Tuning a minibinder against an antibiotic biosynthesis monooxygenase

The starting design is an 87-residue minibinder that lays its sheet against an antibiotic biosynthesis monooxygenase from Actinomycetota. Every structure and binding outcome here comes from computer modeling, with nothing measured.

Target sequence: MSSTTILSHIRKGSSTMSKVAIWARIPLRPGVREEAAKALQVAIDNANGEEGTLLYILHENAADPDALFFYDLYADADALTAHSSGEGMKVLGGILKEFGAGRPEMQMLTPIIGKGL

Starting binder: DDVDGIAERVKKNGGKASAKVPYKRPGDDEEDYLEIDVTKLGDNYVISFFFEGYIVAIFSVKAKNAEELSELVKEKIKKAKEFLEEQ

In silico complex, binder last:
């Protein structure tokens, strides 16, 4: 029995689902990171209610004190659209308008392998 | 910057292009721009909208060709404006 046969069965079992990830850096006005992160709790709460939003994680980097970072993982392209068309995105937009210092820097990513996929 | 050519520019620029369209929110005194980025991601195109320096909406779509992608971008422009006007 060849390894190719086993691998093709695994891939067929997930053939309709292509996960989408986003890594985003949000530039902030000086000195407001803690306040901005607190305000973003509402966006996290909205994401917790979204079945297709698998991860929605806010990060900070001590070496980059005037920025926050999101890592998002969605079950598929429809899940991304649903999240981005929903109430949480409107809240996020308002928070970024209040605290932000420019457009978010975003990377659209296709997960290949990893624990938690 | 022309939205009509964005799908061809995505192809020519290795899967990434931008455009902007004039937009004035009802009640605003001055026109600004709705900014649009399109990024090819595997079989999908991610269409991102920005206004006044912040994100408005992100959509992911499938398109078979440049004409379909252009139509989808125009459709999503309409949706992004609706989101702005609901705030």
């Amino acid at each position: 029995m060849s390894s190719t046969t086993i691998l093709s069965h695994i891939r067929k079992g997930s053939s309709t689902m292509s996960k989408v990830a986003i890594w985003a850096r949000i530039p902030l006005r000086p000195g407001v990171r803690e306040e901005a992160a607190k305000a973003l709790q509402v966006a996290i709460d909205n994401a917790n209610g979204e079945e297709g939003t698998l991860l929605y994680i806010l990060h900070e980097n001590a070496a980059d004190p005037d920025a926050l970072f999101f890592y998002d993982l969605y079950a598929d392209a429809d899940a991304l659209t649903a999240h981005s068309s929903g109430e949480g995105m409107k809240v996020l937009g308002g928070i970024l308008k209040e605290f932000g210092a420019g457009r978010p820097e975003m990377q659209m990513l296709t997960p290949i392998i990893g624990k938690g996929l | 910057d022309d939205v009509d050519g964005i799908a061809e520019r995505v192809k020519k620029n290795g899967g990434k292009a931008s455009a902007k369209v004039p937009y004035k929110r009802p009640g605003d005194d001055e026109e600004d721009y709705l900014e649009i980025d399109v990024t090819k991601l595997g079989d999908n195109y991610v269409i991102s909208f920005f206004f006044e320096g912040y994100i408005v909406a992100i959509f992911s779509v499938k398109a078979k060709n440049a004409e379909e992608l252009s139509e989808l971008v125009k459709e999503k422009i309409k949706k992004a404006k609706e989101f702005l006007e609901e705030q």

The binder's fourth strand runs along a helical stretch of the target, with Ile55 and Ile58 both resting on target Met89 and Met106. Binder Thr39, Leu41 and Val46 gather around target Met108. Nearby, binder Phe50 lies against target Arg103, which also forms salt bridges with binder Glu35 and Asp37.

Each variant mutates the incumbent, the best binder so far. Its mutations carry forward only if it takes the incumbent's place.

1. What is the expected effect of I55P with I58G? Probably much stronger binding, making this the incumbent. Binder Pro55 keeps target Met89 and trades Met106 for Leu96 and Pro104. Binder Gly58 gives up isoleucine's packing and forms a backbone-to-backbone hydrogen bond with target Ser84. Losing the side chain may let the strand settle closer, though either mutation could drive the gain.

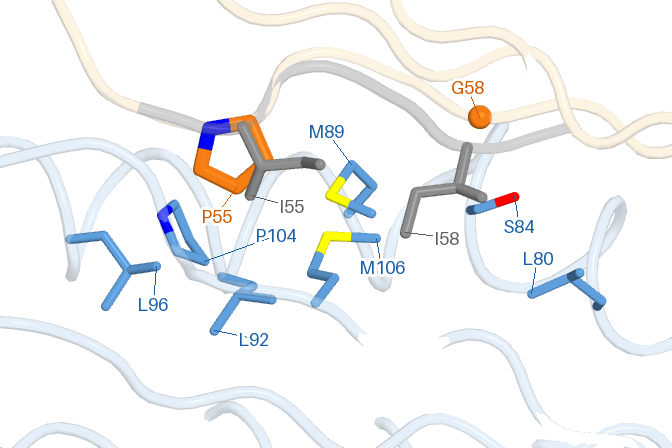
I58G and I55P near target Ser84, Met89, Leu96 and Pro104, with old side chains gray, new ones orange and target residues blue. Throughout, dashed lines are the polar contacts of just the one model drawn; the discussion ignores those that don't recur across predictions.

2. Would E52S with F59M make the binder hold on any differently? Yes, far more weakly in the prediction. Binder loop residue 52 loses only a faint contact with target Lys97. On the fourth strand, Phe59 rests on target Ser85, whereas methionine merely grazes Thr81 and Ser84. The flat ring may fit this helical surface better than a flexible chain.

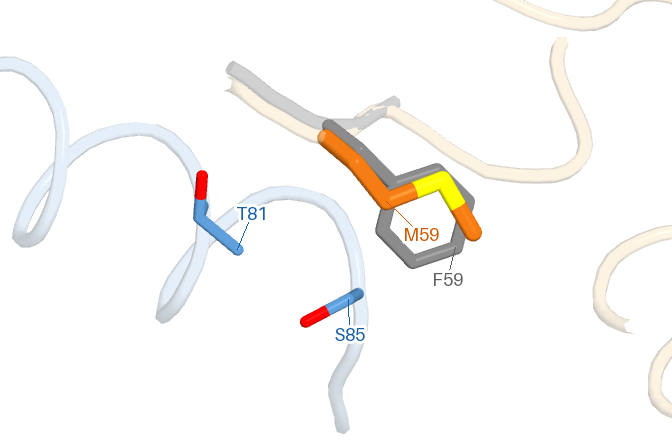
F59M beside target Thr81 and Ser85.

3. Which should bind more tightly, the incumbent or the variant with D37A and F50E? The incumbent is predicted to, by a wide margin. The mutations remove a salt-bridge partner of target Arg103 and put a charge where a ring covered Arg103, Pro104 and Met106. Either could hurt, but the variant cannot be placed reliably, so its contacts are unknown.

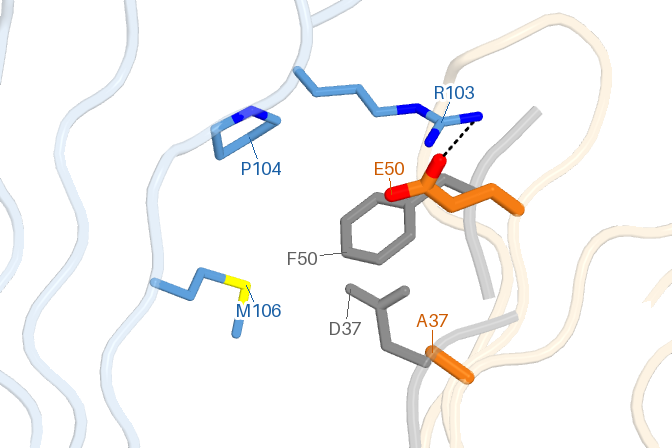
F50E and D37A with target Arg103, Pro104 and Met106.

4. Is binding enhanced by F50M with P55Y? No, predicted binding falls sharply. Binder Met50 keeps target Arg103 and Pro104 but loses Met106, while binder Tyr55 picks up Met106 and leaves Leu96 and Pro104. Losing one ring, or having to accommodate another, may disturb the fit.

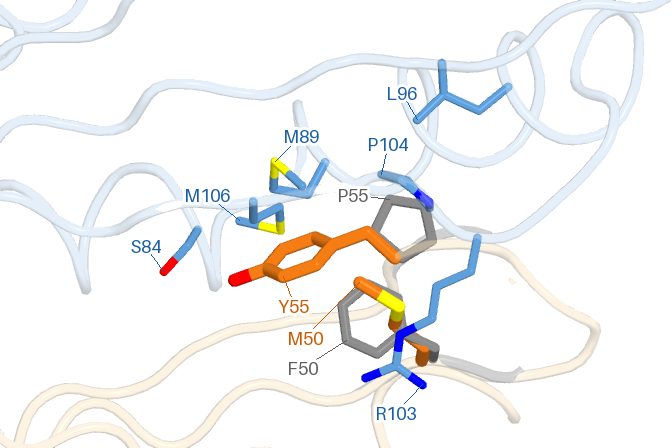
P55Y and F50M among target Met89, Leu96, Arg103, Pro104 and Met106.

5. What should we expect from L41V with A57M? Better predicted binding, and a new incumbent. On the binder's fourth strand, Met57 settles against target Ser85, where alanine only skimmed the helix. On its second, Val41 keeps target Met108 but releases Val20 and Leu109. Binder Phe83 also shifts from target Ser85 to Lys90. Methionine's reach may help, though its effect is not isolated.

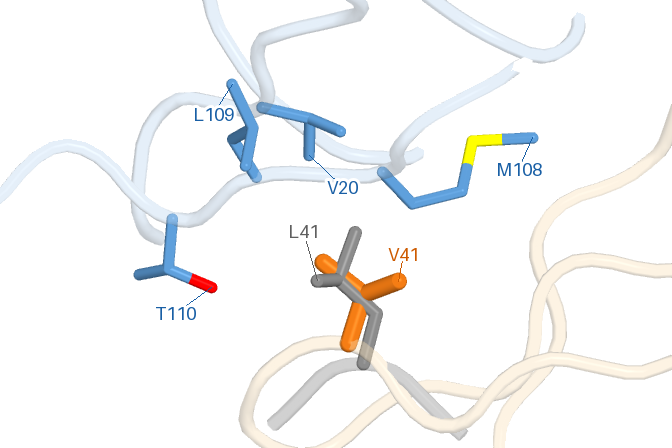
L41V near target Val20, Met108 and Leu109.

6. Would F50W with F59H change binding? Yes, it is modeled as much weaker. Binder Trp50 retains target Arg103 and Met106 and adds Pro104, which binder Pro55 loses. Binder His59 only brushes target Ser85 and its neighbors. Crowding by tryptophan and poorer packing by the more polar histidine are both plausible causes.

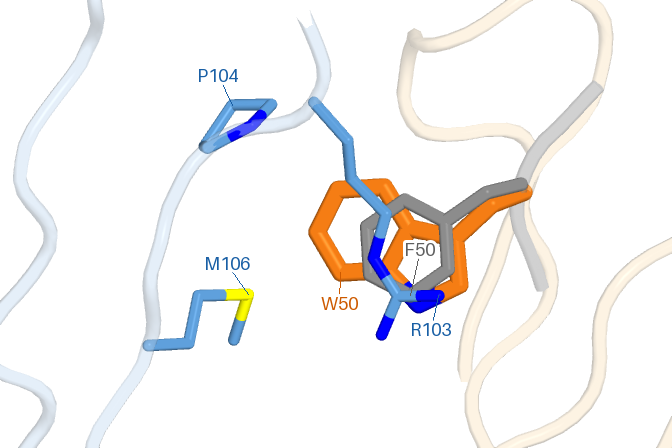
F50W with target Arg103, Pro104 and Met106.

7. Compare N44E plus V56A with the incumbent: which binds more tightly? The incumbent, according to the prediction. Glu44, on the binder's third strand, makes fuller contact with target Ala77, while binder position 56 hardly reaches target Ser84 and Met89 before or after. These contacts do not explain the loss.

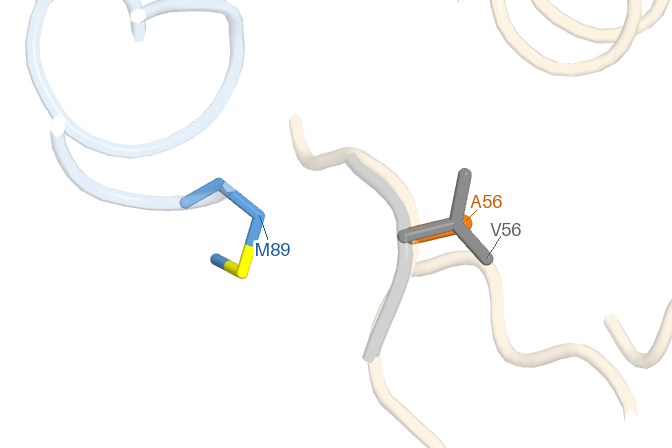
V56A beside target Met89.

8. Does G58N with Q87M enhance binding? No, it is predicted to weaken it greatly. Binder Asn58 meets target Leu80 and hydrogen-bonds to Ser84, but the backbone-to-backbone bond is gone, and binder Phe59 slips from target Ser85 to Thr81. At the binder's end, Met87 makes firmer contact with target Lys90. A side chain at 58 may displace the strand despite these added contacts.

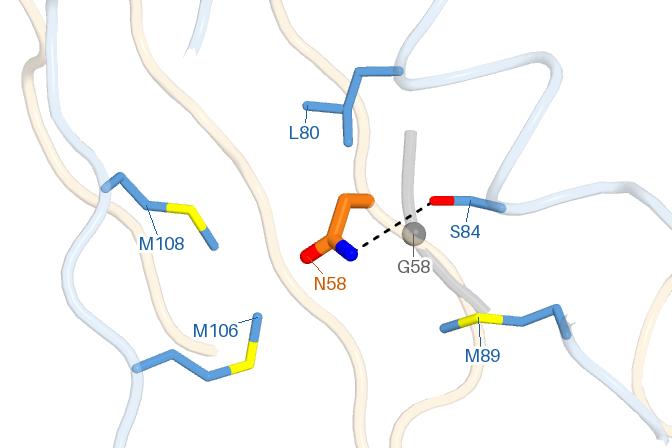
G58N among target Leu80, Ser84 and Met89.

9. What is the expected outcome of D37P with D43H? Probably unchanged binding, so the incumbent stays. Binder Pro37 replaces the salt bridge to target Arg103 with packing, and loop residue His43 trades a faint contact with target Thr16 for a fuller one with Ser15. That salt bridge looks replaceable, which casts suspicion on F50E in variant 3.

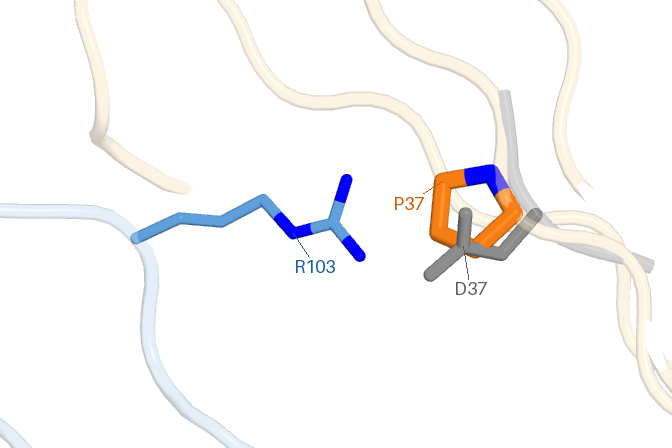
D37P beside target Arg103.

10. Would G42L with P55L bind any differently? No, essentially the same in the model. Binder loop residue Leu42 leans on target Thr110, which glycine scarcely reached. Binder Leu55 keeps target Met89 and exchanges Leu96 and Pro104 for Met106. Another modest hydrophobic residue can apparently stand in for proline, at least in this pairing.

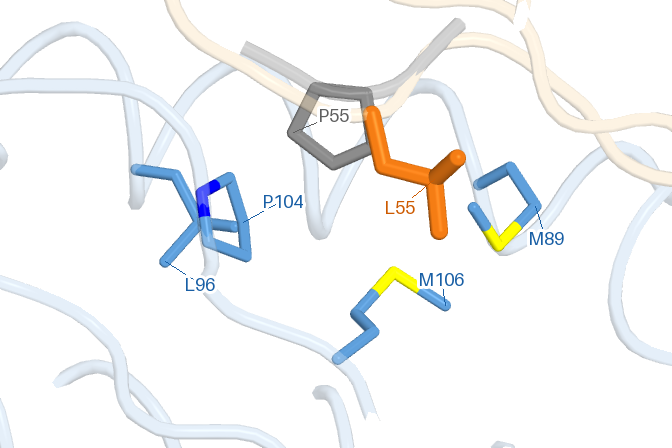
P55L among target Met89, Leu96, Pro104 and Met106.

11. Which holds the target more tightly, M57A plus G58I or the incumbent? The prediction strongly favors the incumbent. Binder Ala57 loses the packing on target Ser85. Binder Ile58 keeps the backbone bond to target Ser84 and adds contact with Met89 and Met106. That bond alone is evidently not enough, and bulk here may strain the fit.

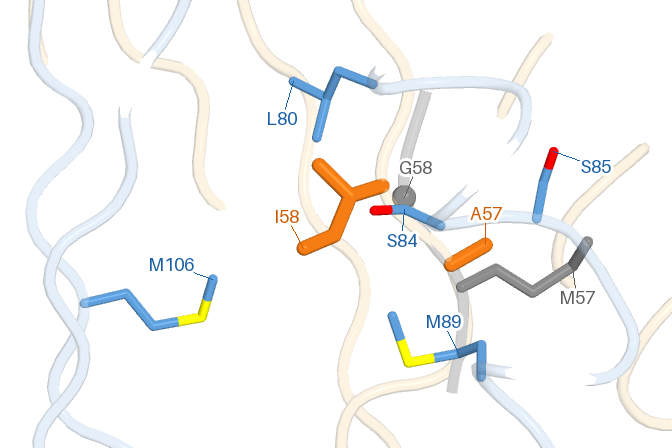
G58I and M57A near target Ser84, Ser85, Met89 and Met106.

12. Is binding enhanced by N44H with S60A? Yes, predicted binding improves, and this becomes the incumbent. Binder His44 sits against target Ala77, which asparagine only grazed. Binder Ala60 keeps serine's contact with Ala77 and its backbone hydrogen bond to target Thr81, neither of which needs the hydroxyl. Together they may cover this small nonpolar patch better.

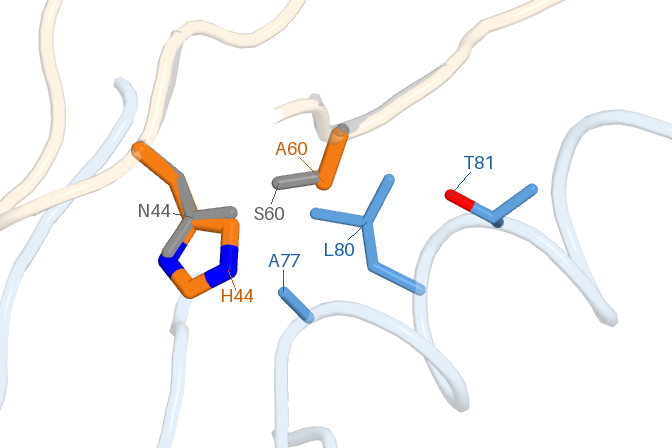
S60A and N44H by target Ala77, Leu80 and Thr81.

13. What is expected of R25D with E52D? Probably no change in binding. Binder Arg25 sits near the similarly charged target Lys97, while binder Glu52 forms a salt bridge with it. Neither new loop aspartate keeps a lasting contact. The lost repulsion and attraction may cancel, or both may matter little.

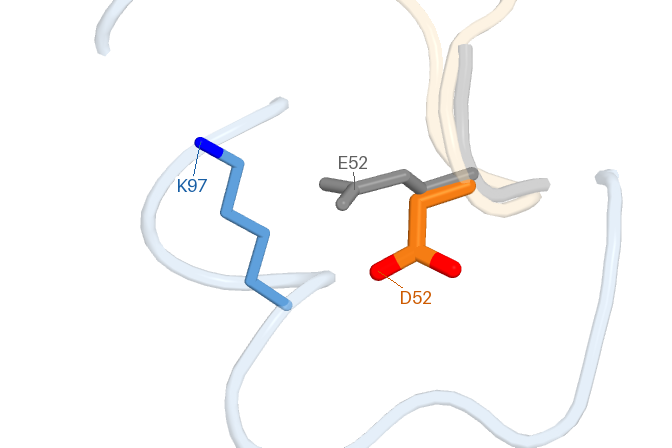
E52D near target Lys97.

14. Would F50Y with E52Q alter binding? No, it is predicted to stay about level. Binder Tyr50 holds target Arg103 but loses Met106, and binder Gln52 gives up the salt bridge to target Lys97. A similarly sized ring seems adequate at 50, and the bridge looks dispensable.

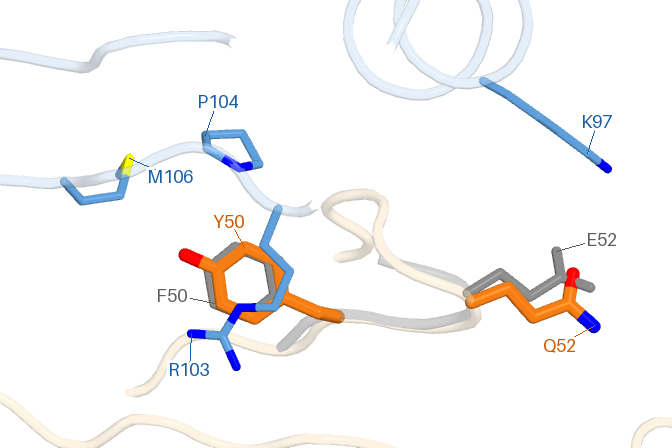
F50Y and E52Q with target Lys97, Arg103 and Met106.

15. Set M57A plus F83L against the incumbent: which binds more tightly? Neither, as the predictions look equivalent. Binder Ala57 lets go of target Ser85, while Leu83, on the binder's second helix, moves onto it from Met89 and Lys90. Leucine may compensate, or Met57 may be dispensable, which would point to G58I as the problem in variant 11.

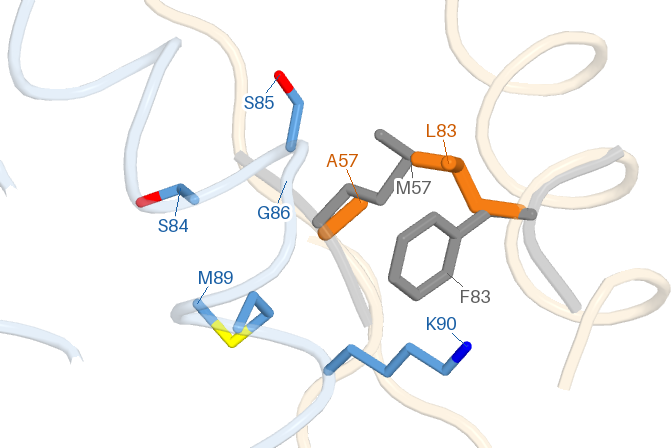
F83L and M57A near target Ser85, Met89 and Lys90.

16. Does R25E with F83V enhance binding? No, modeled binding is essentially unaltered. Binder Glu25 removes the like charge near target Lys97 without gaining a steady partner. The shorter binder Val83 loses contact with target Met89 and Lys90, suggesting that this packing contributes little.

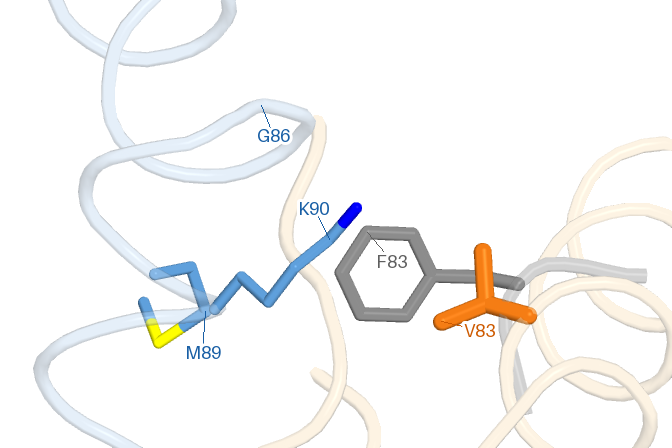
F83V near target Met89 and Lys90.

17. What is the expected result of R25E with E86Q? Binding probably stays the same. Binder Glu25 again finds no stable partner. Gln86, on the binder's second helix, sheds both a salt bridge to target Lys90 and a repulsion from target Glu87, changes that may offset each other.

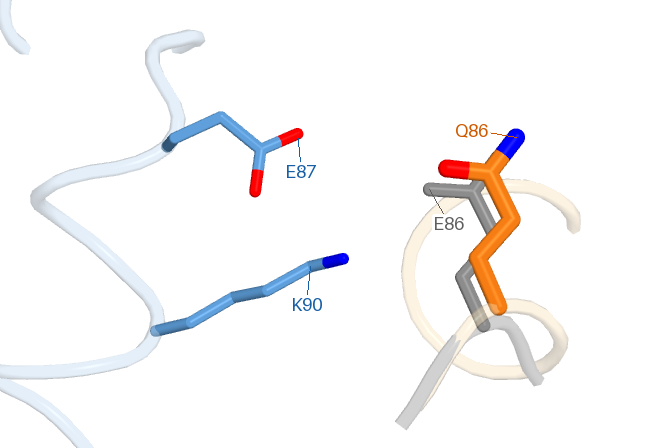
E86Q beside target Glu87 and Lys90.

18. Would G42L with F59N bind differently from the incumbent? Yes, far more weakly, the model predicts. Binder Leu42 again rests on target Thr110, while binder Asn59 only skims Thr81 and the Ser85 surface that phenylalanine covered. Since G42L is tolerated in variant 10, losing the ring is the likelier cause.

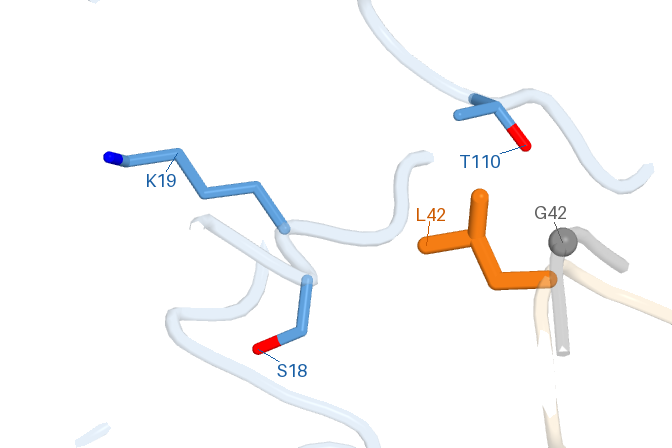
G42L near target Ser18, Lys19 and Thr110.

The best design is variant 12, which carries L41V, N44H, I55P, A57M, I58G and S60A. It is predicted to bind far better than the start, with a confidently modeled interface.

Final binder: DDVDGIAERVKKNGGKASAKVPYKRPGDDEEDYLEIDVTKVGDHYVISFFFEGYPVMGFAVKAKNAEELSELVKEKIKKAKEFLEEQ

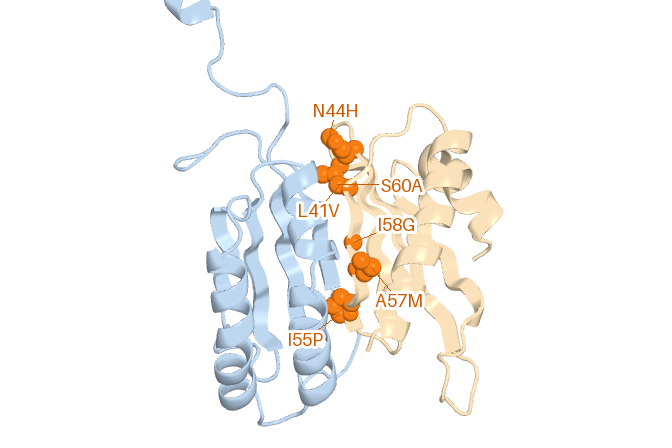
The final complex, with the target pale blue, the binder pale orange and side chains that differ from the start as orange spheres.

The predictions favor a binder whose fourth strand lies close against target Ser84 and Ser85. That means glycine at binder position 58, bonding backbone to backbone, and phenylalanine at 59. Binder position 55 suits proline or leucine against target Met89, and position 50 suits phenylalanine or tyrosine against target Arg103. The binder pairs Val41 with Met57, and His44 with Ala60, each add a predicted gain. Binder Thr39 and Val46 cover target Met108, and binder Glu35 pairs with Arg103, but these three go untested.

The predictions argue against giving binder position 58 a side chain such as asparagine or isoleucine, or replacing Phe59 with methionine, histidine or asparagine. Variants with tyrosine at 55, or with glutamate, methionine or tryptophan at 50, also fare badly, and N44E with V56A costs less but still loses. Because mutations come in pairs, these single-position preferences remain inferences. Adjusting charges around target Lys90 and Lys97 makes little predicted difference, so the fit of the sheet appears to matter most.